Recognition of a MarR family regulator by a minibinder

The surface covered on this target, a MarR family transcriptional regulator from Gammaproteobacteria, is a mostly helical stretch near its C-terminus, where small nonpolar side chains lie among polar ones and adjoining loops expose their backbone. A 69-residue minibinder meets it with a loop and its second and third helices.

Target sequence: MKTHLPPPELLTVTRALRRLAQALDTQSKHLEVRSGMTASQWLCLQALAQSSTPLSARELADWVSLTPGTISPVLDRLEAKGWVRRTRSAEDRRRIDLEITDTGRTQWQNAPGVLPETGVAQFAALGDARRKALAHALDDLTALLAPRSPRATD

Starting binder: SKEKREFERLGKEYEPKLEKIAKKSEVLDPKNVKEVVDYLKDRKMFNGSPKEFEDQLKELAGKFEELAQ

Co-folded model of the target and the binder:
Amino acid sequence: MKTHLPPPELLTVTRALRRLAQALDTQSKHLEVRSGMTASQWLCLQALAQSSTPLSARELADWVSLTPGTISPVLDRLEAKGWVRRTRSAEDRRRIDLEITDTGRTQWQNAPGVLPETGVAQFAALGDARRKALAHALDDLTALLAPRSPRATD
Amino acid sequence: SKEKREFERLGKEYEPKLEKIAKKSEVLDPKNVKEVVDYLKDRKMFNGSPKEFEDQLKELAGKFEELAQ
């Protein structure tokens, strides 16, 4: 069997992932200091601000890659801040329609993002081939490292 | 306004600098530089200051230089 040691490229990937996690954590702390919002809150506001129609909690959770169980406290906090409002659907009482408020939109627009702005700018400055290669590589890594879906085993 | 003119001045100062650095890199596209500078300018006109915009442009130039090496 030729799998006694992991391929040497795995060390490069592991170090890169650690550095990315640190950079994202640093930016999330910056966001919290400047705006009082967490990265999860910012992502929810972004998804709602960019949607032309109200989203359900499930749709929003899918957008921001949170489980249904982890999104409820985030929504409770956003509603308490007056940044999001909830309305129960008349046609499906299990559906909660979510919308960003005018206050929430202003807070989201004024806040730093979850990625450093100069990093976003540098990514945008890359040529098309390099941008596509990075996006594809990250998609591949995400698929290799993702746990199996719990719903697939239900 | 005076602030709006300073934002424009900074963009015009840094755009050719960034393009020149980008030309040295095999992974940066100089044709994208104007859009990137305008993006940062619009963000800082909305939520910041000319000083913050200038600081971002300096940081971006440094990042471009790292990729050009």
């Amino acid at each position: 069997m030729k799998t006694h040691l992991p391929p040497p490229e795995l060390l490069t990937v592991t170090r890169a992932l650690r550095r990315l996690a640190q950079a994202l954590d640093t930016q999330s702390k910056h966001l919290e200091v400047r705006s009082g919002m967490t990265a999860s809150q910012w992502l929810c506001l972004q998804a709602l601000a960019q949607s032309s129609t109200p989203l359900s909690a499930r749709e929003l959770a899918d957008w921001v890659s949170l489980t249904p169980g982890t999104i409820s406290p985030v929504l409770d906090r956003l509603e308490a801040k007056g940044w999001v409002r909830r309305t129960r659907s008349a046609e499906d009482r299990r559906r909660i329609d979510l919308e960003i408020t005018d206050t929430g939109r202003t807070q989201w627009q004024n806040a730093p993002g979850v990625l450093p702005e100069t990093g976003v700018a540098q990514f945008a400055a890359l040529g098309d081939a390099r941008r596509k290669a990075l996006a594809h590589a990250l998609d591949d890594l995400t698929a290799l490292l993702a746990p199996r879906s719990p719903r697939a085993t239900d | 306004s005076k602030e709006k003119r300073e934002f424009e001045r900074l963009g015009k100062e840094y755009e050719p600098k960034l393009e020149k650095i980008a030309k040295k890199s095999e992974v940066l596209d100089p044709k994208n530089v104007k859009e990137v500078v305008d993006y940062l300018k619009d963000r800082k006109m909305f939520n910041g200051s000319p000083k913050e915009f200038e600081d971002q442009l300096k940081e971006l130039a440094g990042k471009f230089e790292e990729l050009a090496q």

All structures and effects on binding here are a model's predictions, not measurements. Each variant is made from, and compared with, the best design so far, called the template.

1. F46->R is predicted to boost binding, and the variant becomes the template. In helix 2, phenylalanine rests against the target's Q109, whereas arginine hydrogen-bonds to neighbouring N110. The binder's N47 gains hydrogen bonds to target R34 and N110, while helix 3 loses some contact with target Q122. A polar side chain may suit this amide-bearing edge better than an aromatic ring.

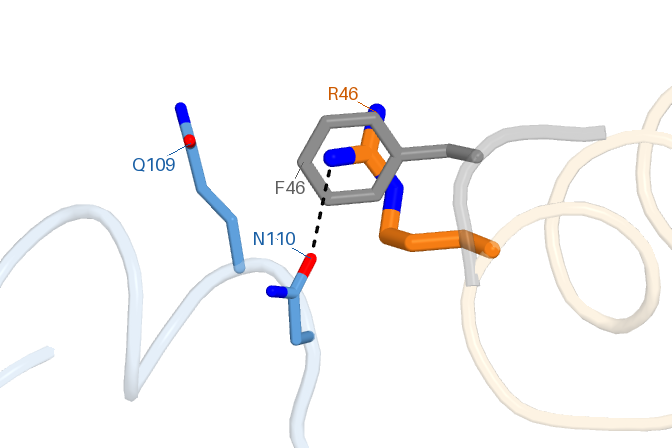
F46->R beside target Q109 and N110, with the old side chain gray, the new one orange and target residues blue. The close-ups each come from a single predicted structure, whose polar contacts are dashed; some don't hold up in repeat predictions, and the text doesn't count them.

2. E13->K leaves predicted binding about the same, so the template stands. Neither side chain makes lasting contact with the target from this helix 1 position, which probably explains why the charge reversal is tolerated.

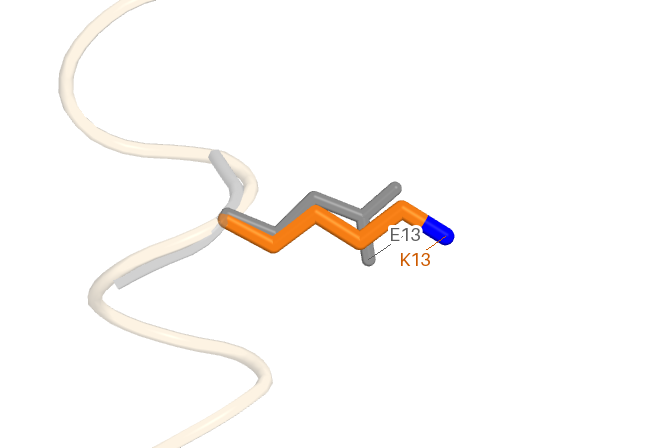
E13->K, with no target residue near enough to be drawn.

3. V36->M is far inferior by the score and is dropped. Valine, in helix 2, sits against the target's A121, A124 and A125; methionine touches only A121. These alanines present a shallow surface, which may have no recess for a longer side chain.

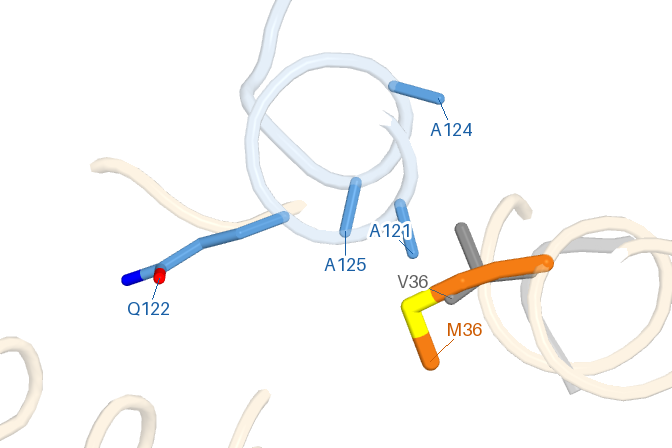
V36->M with target A121, Q122, A124 and A125.

4. With L28->I, the design is about as likely to bind, by the model, and leucine stays. This loop residue contacts the target's A125 and L126. Isoleucine keeps only A125, while the binder's N32 adds a hydrogen bond to that residue's backbone, perhaps offsetting the loss.

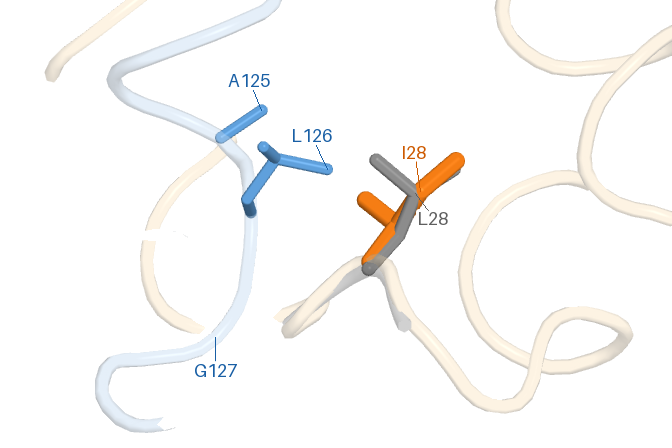
L28->I with target A125, L126 and G127.

5. F64->Y brings a large predicted loss and is set aside. The phenylalanine of helix 3 lies against the target's A125, but with tyrosine the model cannot place the binder reliably. The added hydroxyl may be hard to accommodate in nonpolar surroundings, though no dependable contacts are available to show this.

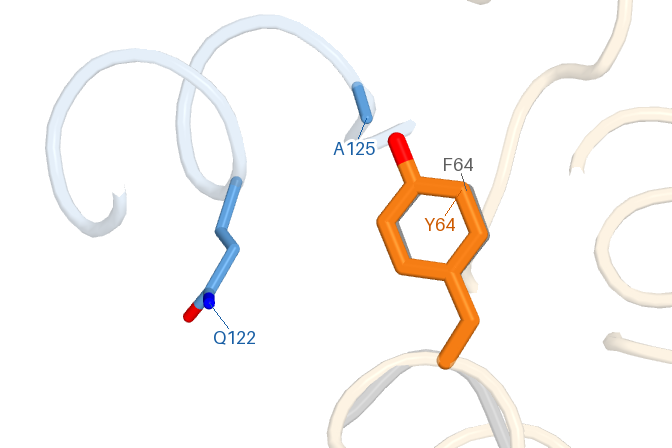
F64->Y with target Q122 and A125.

6. D29->L is predicted to diminish binding, so aspartate remains. The loop keeps its main-chain hydrogen bond to the target's A125, and leucine adds contact with target G127. However, the binder's N32 loses its packing against target A125 and its bond to the L126 backbone. Aspartate may help organize the junction of loop and helix.

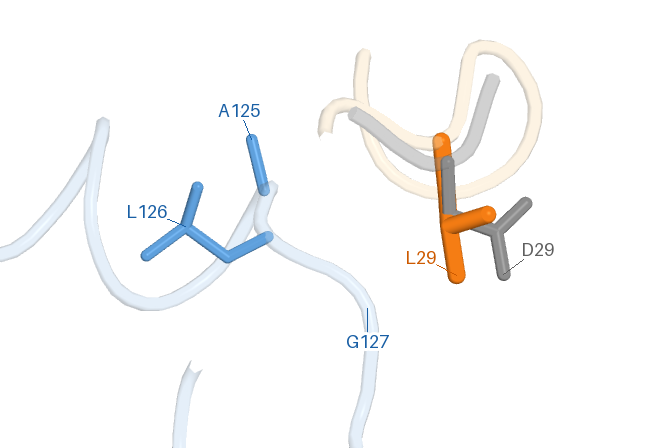
D29->L with target A125, L126 and G127.

7. L28->M makes the design much less likely to bind, by the model, and is discarded. Leucine nestles against the target's A125 and L126, whereas the methionine variant yields no trustworthy arrangement of the complex. Since isoleucine is tolerated, the loop may need a compact, branched side chain as well as hydrophobicity.

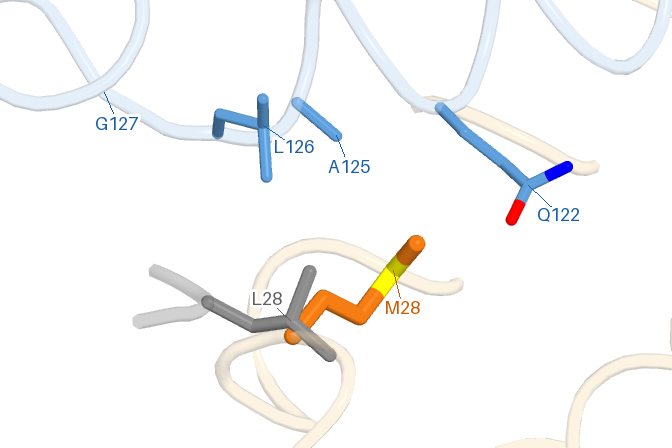
L28->M with target Q122, A125, L126 and G127.

8. K44->L is predicted to diminish binding sharply, and lysine is retained. From helix 2, lysine forms a salt bridge with the target's E117. Leucine cannot pair with a carboxylate, and the binder's placement becomes uncertain, suggesting that this charge pair helps anchor it.

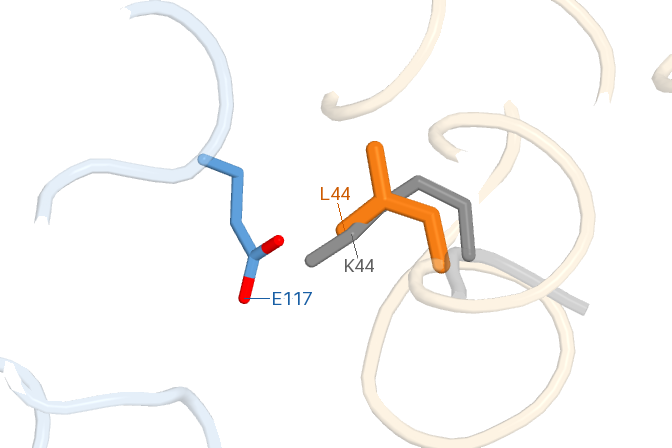
K44->L with target E117.

9. R43->K is level with the template by the score and is not adopted. Arginine, also in helix 2, hydrogen-bonds to the target backbone at Q109 and A111, and lies along E117 in a salt bridge. Lysine preserves the A111 bond and the E117 packing, which seem sufficient. The bond from binder R46 to target N110 also disappears without evident cost.

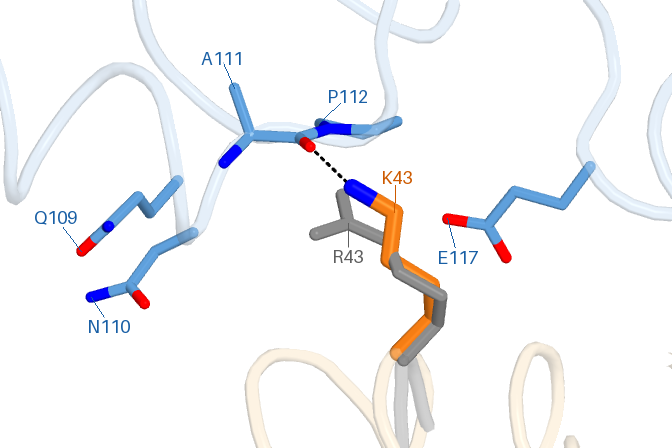
R43->K with target Q109, N110, A111, P112 and E117.

10. Y39->I gives a large predicted loss, so tyrosine stays. Its ring extends from helix 2 to the target's V120, while isoleucine makes no sustained contact. The binder's R43 and R46 lose interactions too. The shorter side chain apparently cannot span the gap, and its neighbours may shift as a result.

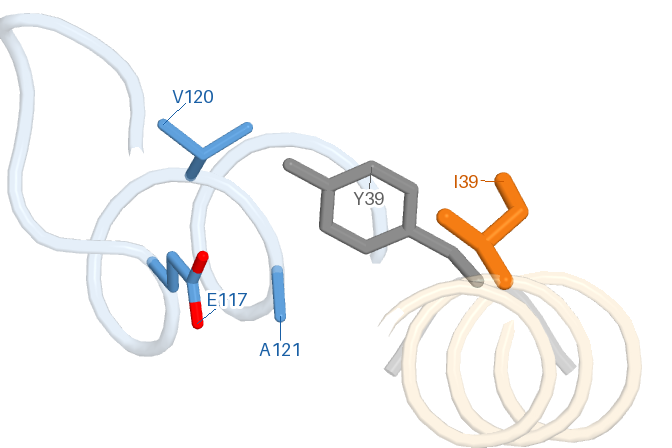
Y39->I with target E117, V120 and A121.

11. V36->A is superior by the score and joins R46 in the template. Of the target alanines that valine touches, only A121 remains in contact. However, the binder's Y39 now reaches target E117 and A121, and its L40 reaches target T118. The smaller residue plausibly lets helix 2 settle closer, outweighing hydrogen bonds lost from binder N32 to target A124 and from binder R46 to target N110.

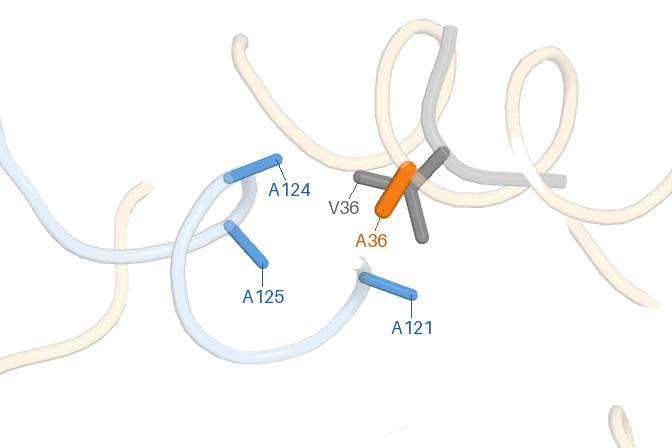
V36->A with target A121, A124 and A125.

12. N32->I leaves the design far less likely to bind, by the model, and is rejected. Early in helix 2, asparagine touches the target's A125 and hydrogen-bonds to its L126 backbone. Isoleucine contacts target A124 and A125 but cannot make that bond, and the binder's V27 loses touch with L126. Nonpolar contact seems a poor substitute for the amide's directional interaction.

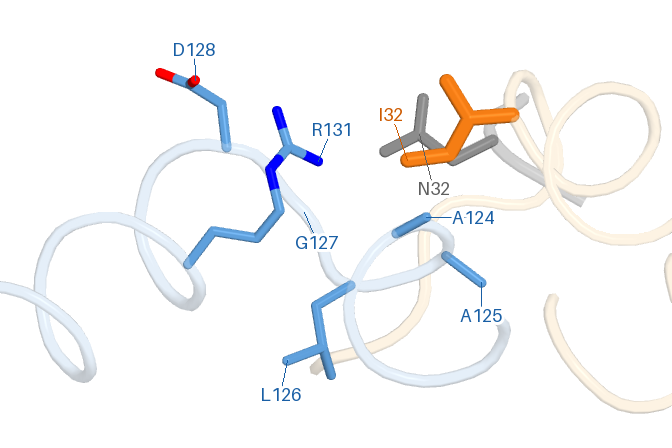
N32->I with target A124, A125, L126 and G127.

13. R43->N is inferior by the score, and arginine remains. Asparagine only grazes the target's E117, giving up the salt bridge and the bonds to the Q109 and A111 backbone. Given the tolerance for lysine, the position appears to favor length and positive charge, although these variants do not separate the two.

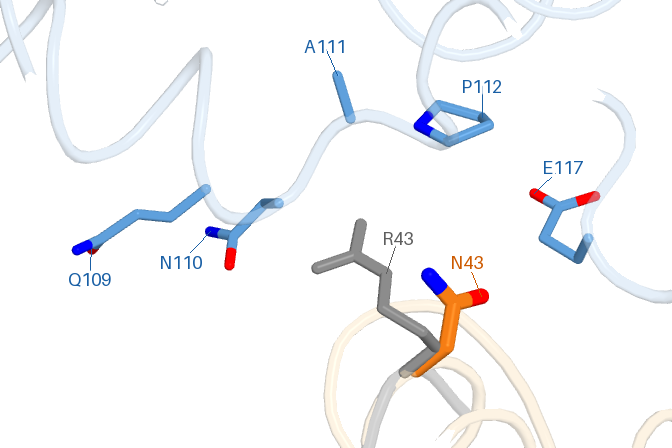
R43->N with target Q109, N110, A111, P112 and E117.

14. A36->N is predicted to diminish binding greatly, so alanine is kept. Where alanine touches just the target's A121, asparagine also meets A124 and A125 and hydrogen-bonds to the A121 backbone. Yet the binder's Y39 loses its contact with A121. The larger residue may wedge the helices apart, and burying its amide may cost more than the new bond repays.

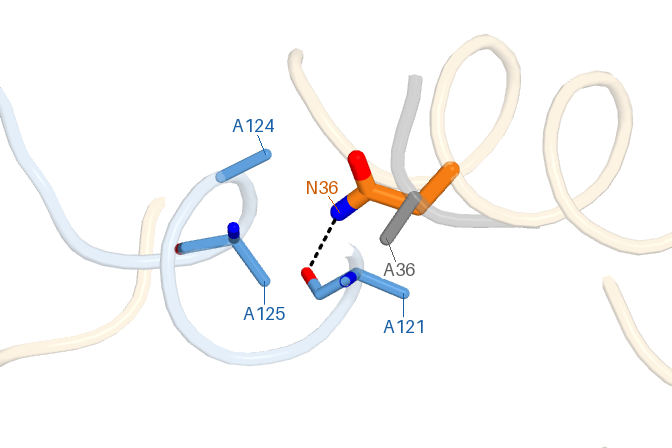
A36->N with target A121, A124 and A125.

15. L67->D produces no appreciable predicted gain or loss, and the template is unchanged. Late in helix 3, leucine leans on the target's Q122, while aspartate hydrogen-bonds to it. Glutamine offers both methylene groups and an amide, so either kind of partner may serve.

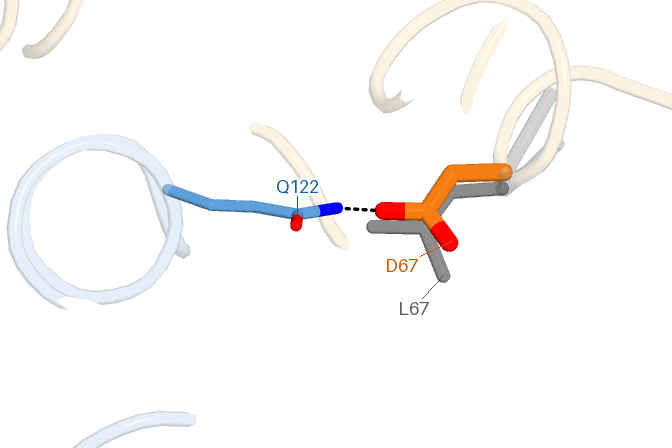
L67->D with target Q122.

16. V27->I is essentially neutral by the score, and valine stays. Both loop residues touch the target's L126 and R130 and form a main-chain hydrogen bond with its G127. The extra carbon appears to fit without adding anything useful.

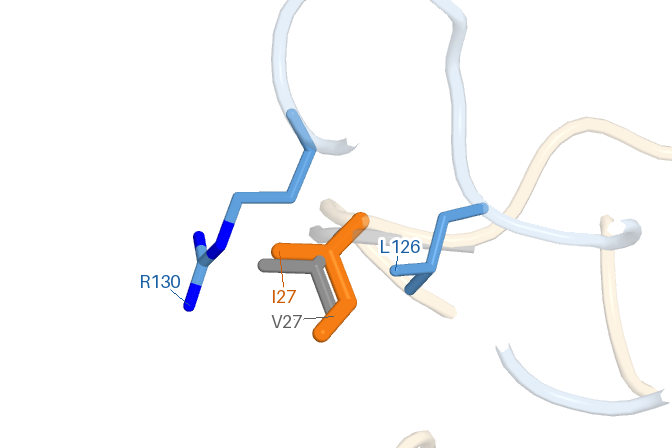
V27->I with target L126 and R130.

The best design carries F46->R/V36->A. It is far superior to the starting binder by the score, and its interface is modelled with confidence.

Final binder: SKEKREFERLGKEYEPKLEKIAKKSEVLDPKNVKEAVDYLKDRKMRNGSPKEFEDQLKELAGKFEELAQ

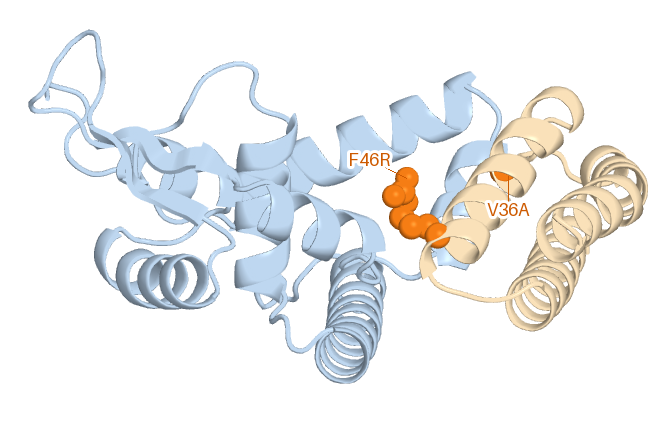
The final complex, with the target pale blue, the binder pale orange and the side chains changed by F46->R/V36->A as orange spheres.

The predictions favor a binder whose helix 2 fits closely over the target's alanine patch. That means a very small residue at binder position 36, facing target A121, and a far-reaching one such as tyrosine at 39, covering target V120. Long, positive side chains at binder positions 43 and 44 complement the target's E117. Arginine is preferred to phenylalanine at 46, beside target Q109 and N110, although its hydrogen bond does not persist.

Around the target's A125 and L126, the model favors a branched aliphatic residue at binder position 28, aspartate at 29, asparagine at 32 and phenylalanine at 64. Binder positions 13, 27 and 67 tolerate the substitutions tried. The edits to avoid, on these predictions, add bulk at 36, shorten 39 or 43, put hydrophobic residues at 29, 32 or 44, or make the seemingly mild exchanges to methionine at 28 and tyrosine at 64.